Tuning an antibody against a clostridial acyl carrier protein

The target is an acyl carrier protein from Clostridia: MVLEKVKAILSEQFDVEEDSITPDTNLSEDLEADSLDVVDLLMSIEDEFEIEVPDEEIENIKTVDQLVKYIEANMK

The starting binder is an antibody Fv, with each chain numbered sequentially: VH: QVQLVQSGAEVKKPGSSVKVSCKASGYILSRRSMHWVRQAPGQGLEWIGYIRPRIDETEYNQKFKDKATITADESTNTAYMELSSLRSEDTAVYYCARLDLSSAYWGQGTLVTVSS VL: DIQMTQSPSTLSASVGDRVTITCSASSSIIYVHWYQQKPGKAPKLLIYTTSNLKSGVPARFSGSGSGTEFTLTISSLQPDDFATYYCHQDVYLPYTFGQGTKVEVK

In silico complex, binder last:
């Protein structure tokens, strides 16, 4: 369920097909994110899952799988 | 392929204004931010500001907020920067740029020369 | 504003030299980018997010650092590497560049 919701958020924000998004998808390299996109994405993630993502964790979250794992570890 | 093509060089008198265009191809301009950067002769790079057309958001370096106005035209896939009240110290090359985290795409630069 | 200060401002070097350029941020940032610029040309991205080499950039370029101190290294300088180098941060507004480091022929 977390992966499916993350793919939906990414699909909407980056205007890409959900089916093209995999756990290995790189947020900056494959989705062509800029620093402003990261802010928007984290706000959407924090709202959807009711979690917080500290700035220092951003460097550790590079792929969809890493994002999903972070969410799963921090949600109730 | 992503390409940014800017309008040609301009020679302007003090007190006038100039509008530099930046036509994007290979992507939808309104779905990405567009940045403007200046470089005075022999000097470094200075960030002027950006526009995010999709959400109608602009941000400016405080140094340029009364000098530059950044806009975009979605129908022509073109960004613009207007410089007002030109002075000789505004003489510079002005770049438009798409600055992703892992990639960067720059226009060829537009020389604006302000002289009496 | 985050001031990005590069050292040195000018560096004289010979082909084959190891070149190190530093970038100090006035407060902590999570990463920097490095650009190369040659006269009359737009800047070219070399290293993104501190240590990631842009595709097509020679492996002799590398980046490292964290917090307030970041480094660009050219392991063995080549003739094509004489240029001006800029660090750049896009973490906090206003976005800022270092003042540049000109690498010139000794």
């Amino acid at each position: 369920m977390v992966l499916e919701k993350v793919k939906a958020i990414l699909s909407e924000q980056f205007d890409v097909e959900e089916d093209s998004i995999t756990p290995d998808t790189n947020l900056s390299e494959d989705l062509e994110a800029d620093s402003l996109d990261v802010v928007d994405l984290l706000m959407s993630i924090e709202d959807e899952f009711e979690i917080e993502v500290p700035d220092e964790e951003i460097e550790n979250i590079k792929t969809v799988d890493q994002l999903v794992k972070y969410i799963e570890a921090n949600m109730k | 392929q992503v390409q940014l093509v800017q309008s040609g060089a301009e020679v302007k008198k003090p007190g006038s204004s100039v509008k530099v265009s930046c036509k994007a191809s290979g992507y939808i301009l309104s779905r990405r931010s567009m940045h403007w950067v200046r470089q005075a002769p022999g000097q470094g790079l200075e960030w002027i500001g950006y526009i995010r057309p999709r959400i109608d958001e602009t941000e400016y370096n405080q140094k340029f907020k009364d000098k530059a106005t950044i806009t975009a035209d979605e129908s022509t896939n073109t960004a613009y920067m207007e410089l007002s009240s030109l002075r000789s110290e505004d003489t510079a090359v002005y770049y438009c740029a798409r600055l992703d985290l892992s990639s960067a795409y720059w226009g060829q630069g537009t020389l604006v020369t302000v002289s009496s | 504003d985050i001031q990005m200060t590069q050292s040195p401002s000018t560096l004289s070097a010979s082909v084959g030299d190891r070149v190190t350029i530093t970038c100090s941020a006035s407060s902590s940032i999570i990463y920097v980018h490095w650009y190369q610029q040659k006269p009359g040309k737009a800047p070219k991205l070399l290293i993104y997010t501190t240590s990631n080499l842009k595709s097509g950039v020679p492996a002799r370029f590398s980046g490292s650092g964290s917090g307030t101190e970041f480094t660009l290294t050219i392991s063995s300088l080549q003739p094509d590497d004489f240029a001006t180098y800029y660090c750049h941060q896009d973490v906090y507004l206003p976005y800022t560049f270092g003042q540049g480091t000109k690498v010139e022929v000794k």

Every structure and effect here comes from comparing computer predictions of the interface, and none has been measured.

Binding with H:R98T is predicted to worsen sharply. In the starting design, H:R98 sits in CDR-H3 of the heavy chain (H: and L: mark the binder's heavy and light chains) and forms a salt bridge with E32, a loop residue of the target. Threonine is short and uncharged, so it offers neither the reach nor the attraction of arginine. The variant has no reliable docked position, which suggests that this arginine helps anchor the complex. The starting design remains the baseline.

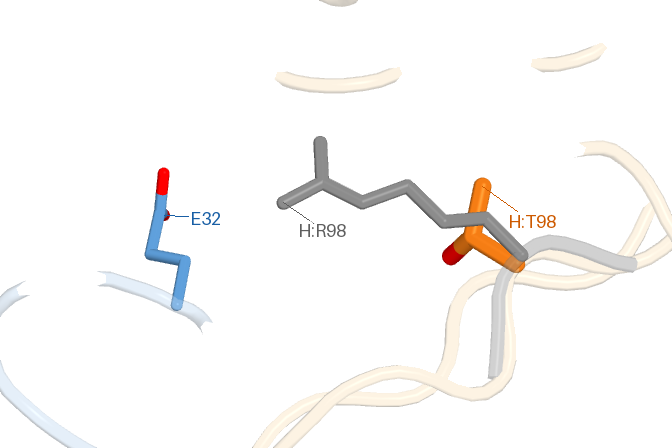
H:R98T beside target E32, with the variant overlaid on the baseline pose, the old side chain in gray, the new one in orange and target residues in blue. Throughout, dashed lines are the polar contacts of just the one model drawn; the text follows the consensus of the predictions, so the two can differ.

Should the binder carry H:R32M, its predicted affinity for the target will fall a long way. H:R32, in CDR-H1, also makes a salt bridge with target E32. Methionine keeps much of arginine's length and flexibility but has no charge and cannot donate a hydrogen bond from its side chain. The model no longer settles on a way to dock the pair, so a long side chain alone seems too little for this acidic loop.

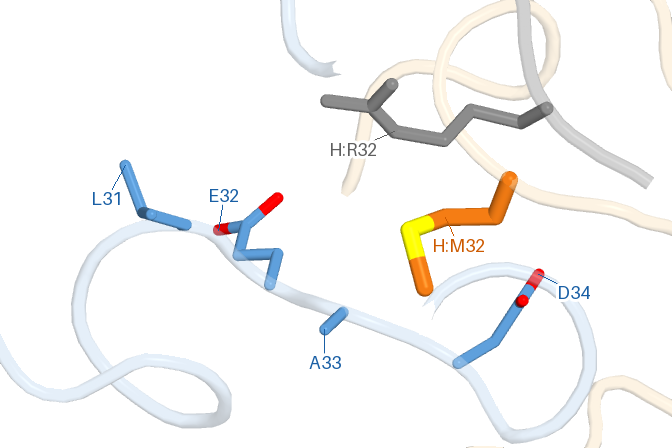
H:R32M with target L31, E32, A33 and D34.

The thing to know about H:L101Y is that it greatly weakens the modelled interaction with the target. H:L101 in CDR-H3 lies against target S28, D34 and S35, and its backbone hydrogen bonds to the backbone of target A33. Tyrosine could in principle make the same backbone bond, but its ring is larger and stiffer than leucine's side chain. No convincing complex emerges, plausibly because the ring cannot fit where leucine nestles. We keep the leucine.

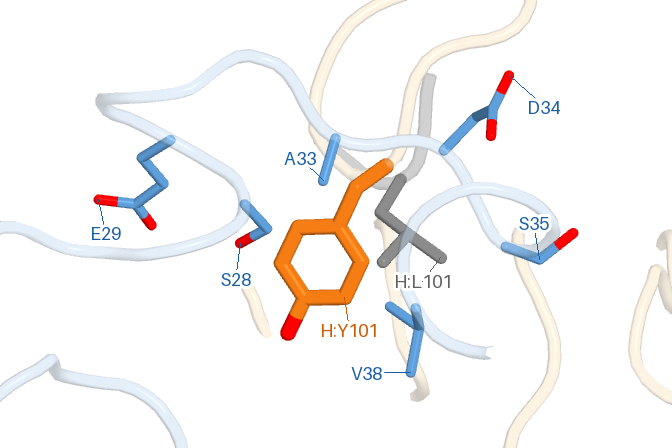
H:L101Y overlaid on the baseline pose, among target S28, E29, A33, D34, S35 and V38.

Honestly, the H:R31N mutant looks like a big step backward in the predictions. H:R31 in CDR-H1 rests against target D15, in a loop, and forms a salt bridge with it. Asparagine is shorter and neutral, and with it the binder's placement becomes uncertain. It is tempting to blame the missing salt bridge, but without a trustworthy structure we cannot separate that loss from something asparagine itself does to the binder's loop. The swap is dropped.

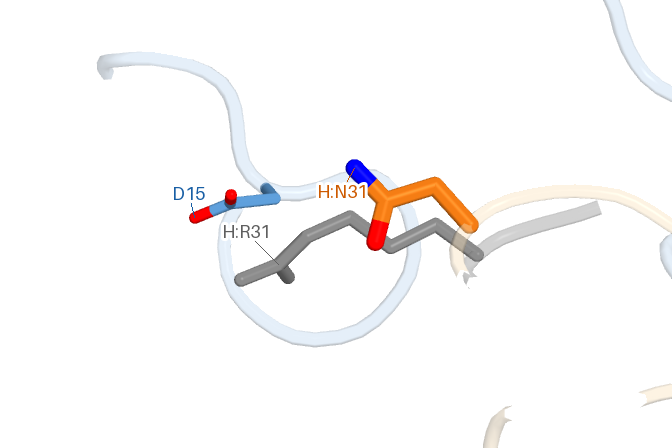
H:R31N overlaid on the baseline pose, next to target D15.

H:R32T is worth a look, because it severely impairs predicted binding to the target. The salt bridge from H:R32 to target E32 is again removed, this time for a small polar side chain, and again the model finds no dependable arrangement. With a greasy replacement and a polar one both faring badly, the likely common cause is the loss of a positive charge on a long arm.

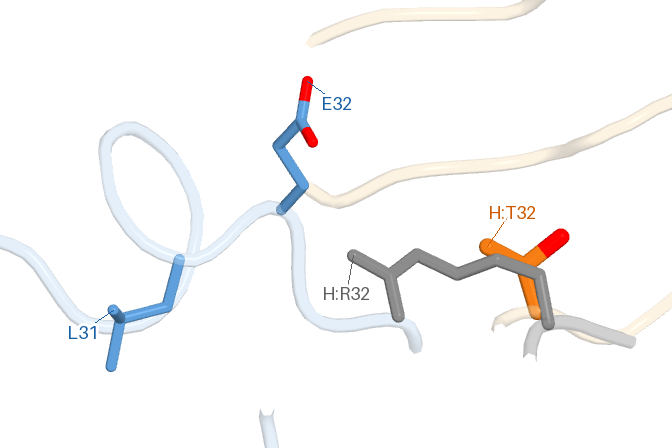
H:R32T overlaid on the baseline pose, near target L31 and E32.

Binding with H:R52N is expected to get much worse. H:R52 in CDR-H2 does double duty on a target helix, lying against L36 while forming salt bridges with D37 and D40. Arginine suits such a spot because its hydrocarbon stem can cover a leucine while its charged tip spreads between carboxylates. Asparagine has neither feature, and the variant cannot be docked with any confidence. The baseline is still the starting design.

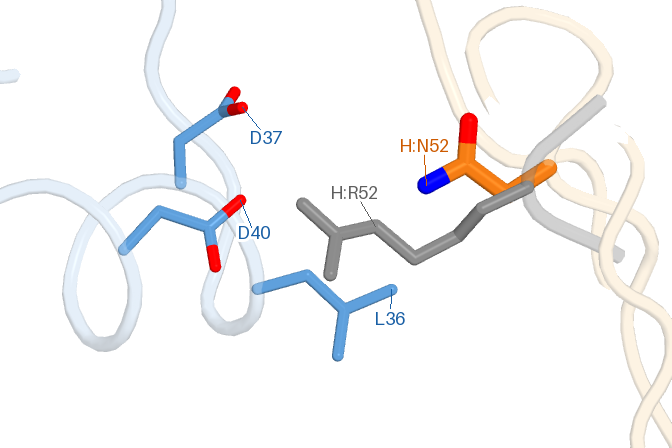
H:R52N with target L36, D37 and D40.

Should the binder carry H:R54N, its computed affinity for the target will hold about steady. H:R54 is also in CDR-H2, but it only grazes target Q13, and the asparagine makes no lasting contact. Elsewhere, the hydrogen bond from H:S102 to the backbone of target S28 disappears, with little net effect. The contrast with H:R52N suggests that an arginine earns its place through a specific partner, more than by adding charge near an acidic protein. With nothing gained, H:R54 stays.

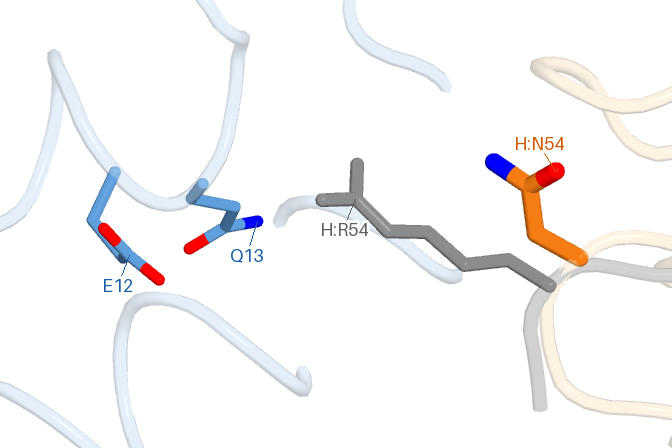
H:R54N near target E12 and Q13.

The thing to know about H:R32K is that it strengthens the predicted interaction with the target. Where arginine formed a salt bridge with the side chain of target E32, lysine hydrogen bonds to that residue's backbone. Unlike methionine and threonine, it preserves both positive charge and reach, and its compact tip may sit more comfortably against the loop. The contacts alone don't show why this trade should come out ahead. H:R32K goes into the baseline.

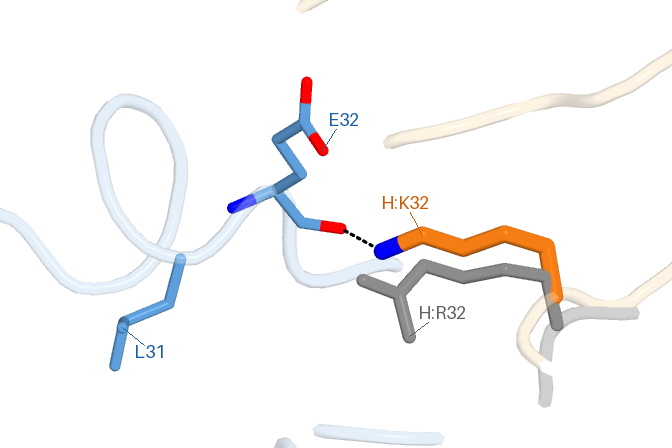
H:R32K with target L31 and E32.

Honestly, the L:Y95F mutant looks like an improvement in the model. L:Y95 in CDR-L3 uses its hydroxyl to hydrogen bond with target S35. Phenylalanine lacks that hydroxyl, and its ring instead settles against neighboring target L36. A hydrogen bond at an interface has to repay the cost of pulling its partners out of water, and here a nonpolar contact with an exposed leucine seems the better bargain. The baseline becomes H:R32K/L:Y95F.

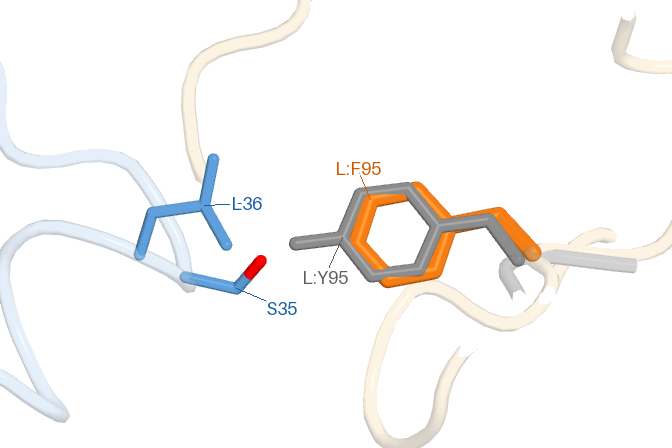
L:Y95F beside target S35 and L36.

H:S102K is worth a look, because it badly impairs modelled binding to the target. H:S102 in CDR-H3 hydrogen bonds to the backbone of target S28, and with lysine there the complex has no well-defined pose. Since H:R54N lost that same bond at little cost, the bond alone probably isn't the explanation. More likely, a long side chain is hard to accommodate this close to the target, however appealing its charge. The serine stays.

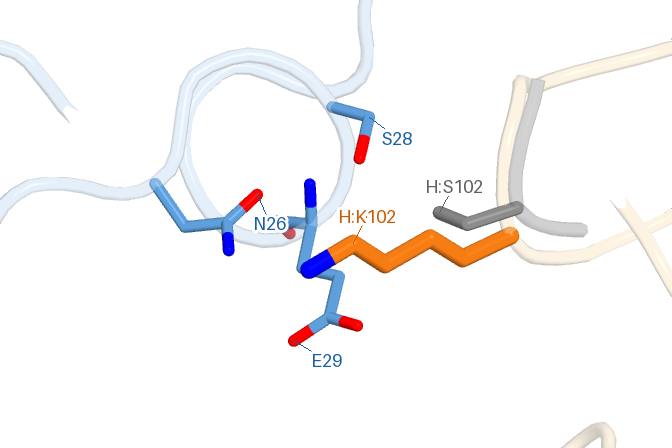
H:S102K overlaid on the baseline pose, near target N26, S28 and E29.

Binding with H:D100A worsens, according to the prediction. H:D100 in CDR-H3 sits close to target D34, a pairing of like charges that seems ripe for removal, and alanine does make nonpolar contact with D34. But H:R98 changes partners, giving up its salt bridge with target E32 for one with D34 and a hydrogen bond to the E32 backbone. One reading is that the aspartate helps keep H:R98 aimed at E32, and that this matters more than the repulsion. H:D100 is retained.

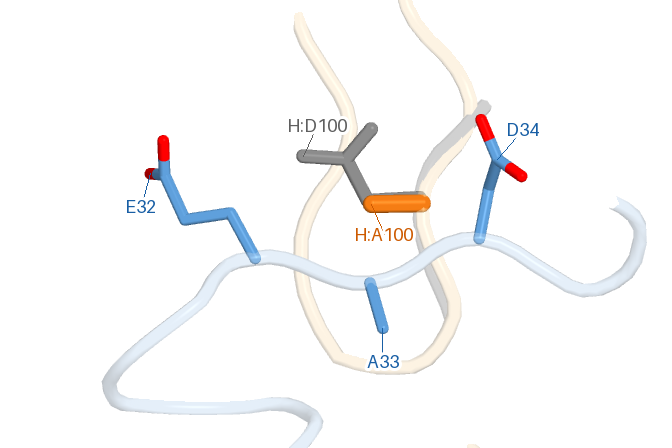
H:D100A with target E32, A33 and D34.

Should the binder carry L:Y31R, its predicted affinity for the target will rise. L:Y31 in CDR-L1 only brushes target S35. Arginine reaches a different part of the surface, lying along E59 on a target helix and forming a salt bridge with it. The gain probably comes from turning an underused position into a partner for an available acid. The baseline is now H:R32K/L:Y95F/L:Y31R.

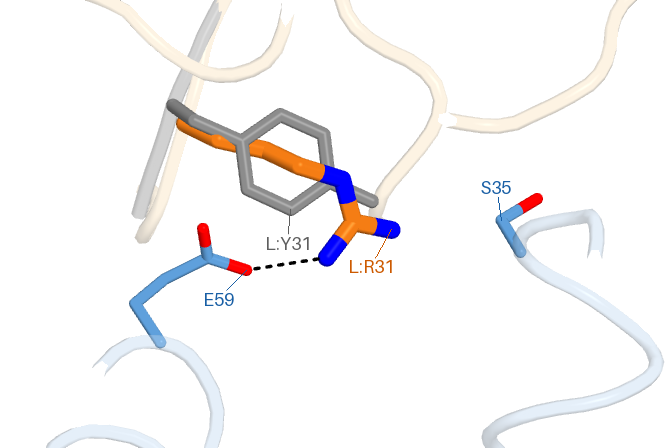
L:Y31R with target S35 and E59.

The thing to know about H:R98M is that it drastically weakens the computed interaction with the target. The salt bridge from H:R98 to target E32 goes, and methionine finds no consistent contact in its place. Methionine is much closer to arginine in length than threonine is, so the similar result points to the charged tip as the part that matters. The baseline keeps its arginine.

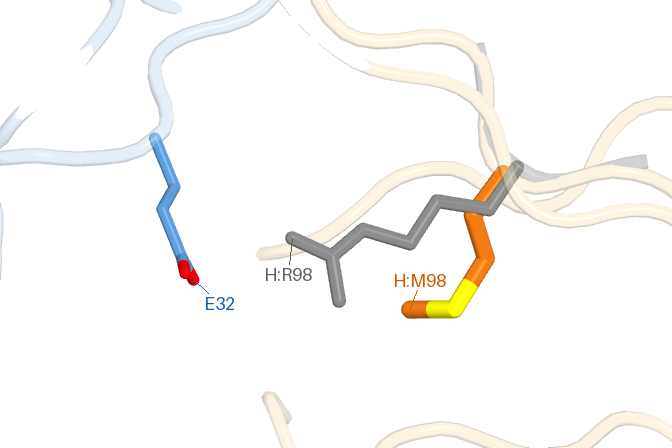
H:R98M near target E32.

Honestly, the H:R31L mutant looks like a wash for predicted binding. H:R31 gives up its packing and salt bridge with target D15, and leucine doesn't reliably touch the target. Meanwhile its neighbor H:K32 gains a salt bridge with target E32, which may make up the difference. So the D15 bridge is dispensable, at least in this baseline. H:R31N was tried before the other swaps came in, and the contacts don't tell us whether the background or the side chain explains its much poorer showing. H:R31 stays.

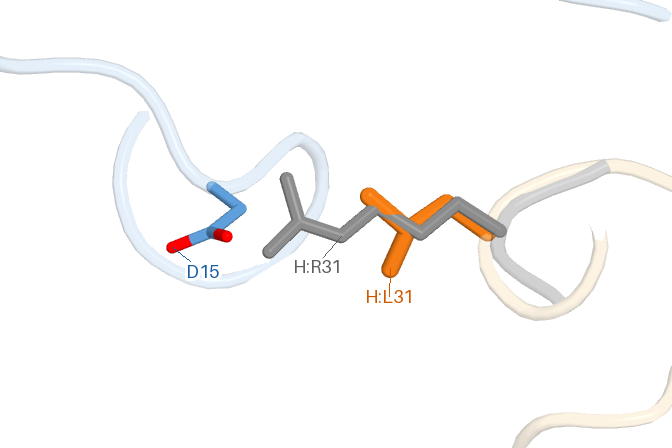
H:R31L next to target D15.

H:L101G is worth a look, because it is expected to impair binding to the target severely. In the baseline, H:L101 fits against target S28, A33, D34 and S35 and makes its backbone hydrogen bond with A33. Glycine holds on to none of this, and the losses spread: H:S102 lets go of the target S28 backbone, L:I30 leaves target I58, and the framework residue L:Y48 loses its hydrogen bond to target E29. Taken with the tyrosine result, this suggests that leucine is a well-sized plug that seats both chains. It stays in place.

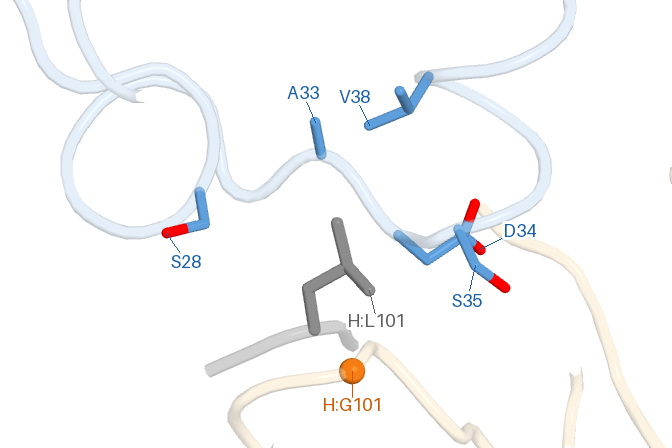
H:L101G among target S28, A33, D34, S35 and V38.

Binding with H:R98Y is predicted to worsen. Tyrosine forfeits the salt bridge with target E32 and makes no stable contact of its own. H:Y27 steps in to pack against E32 and hydrogen bond with it, and H:S102 gains packing against target S28, but L:I30 loses target I58 and L:Y92 loses a hydrogen bond to target D55. The new contacts may be why the drop is milder than with threonine or methionine. Still, none of these neutral side chains matches arginine, and the baseline is unchanged.

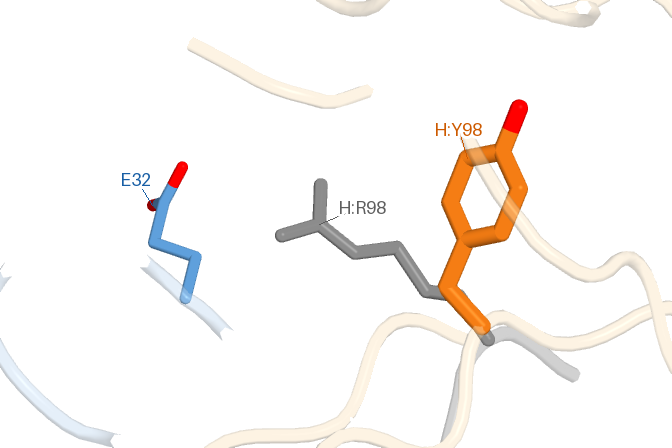
H:R98Y near target E32.

The best design overall is H:R32K/L:Y95F/L:Y31R, which has a confidently modelled interface and is predicted to bind far better than the start: VH: QVQLVQSGAEVKKPGSSVKVSCKASGYILSRKSMHWVRQAPGQGLEWIGYIRPRIDETEYNQKFKDKATITADESTNTAYMELSSLRSEDTAVYYCARLDLSSAYWGQGTLVTVSS VL: DIQMTQSPSTLSASVGDRVTITCSASSSIIRVHWYQQKPGKAPKLLIYTTSNLKSGVPARFSGSGSGTEFTLTISSLQPDDFATYYCHQDVYLPFTFGQGTKVEVK

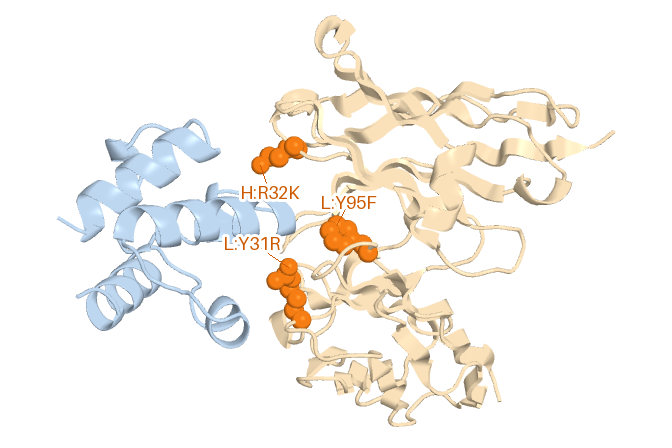
The whole final complex, with the target in pale blue, the binder in pale orange and the side chains that differ from the start as orange spheres.

For this acidic target, the predictions favor long, positive side chains with specific partners: arginine at H:98 and lysine at H:32 for target E32, arginine at H:52 for target D37 and D40, and arginine at L:31 for target E59. The arginine at H:31 is less clear-cut, since leucine was tolerated and asparagine was not, and the one at H:54 appears to add little.

Between the charges, the predictions favor a close fit. That means leucine at H:101 against target S28 and A33 through S35, a small serine at H:102, and nonpolar surface near target L36, which H:Y50 and H:R52 cover. Phenylalanine is preferred to tyrosine at L:95, although its contact with L36 is not a steady feature of the final model. H:S33, L:I30, L:Y48, L:D90 and L:Y92 also touch the target but were never varied.

The things to avoid, on these predictions, are neutral side chains at H:32, H:52 or H:98, a much larger or smaller residue at H:101, and a long lysine at H:102. Be wary, too, of tidying away H:D100: it looks mismatched beside target D34, yet the model prefers it to alanine.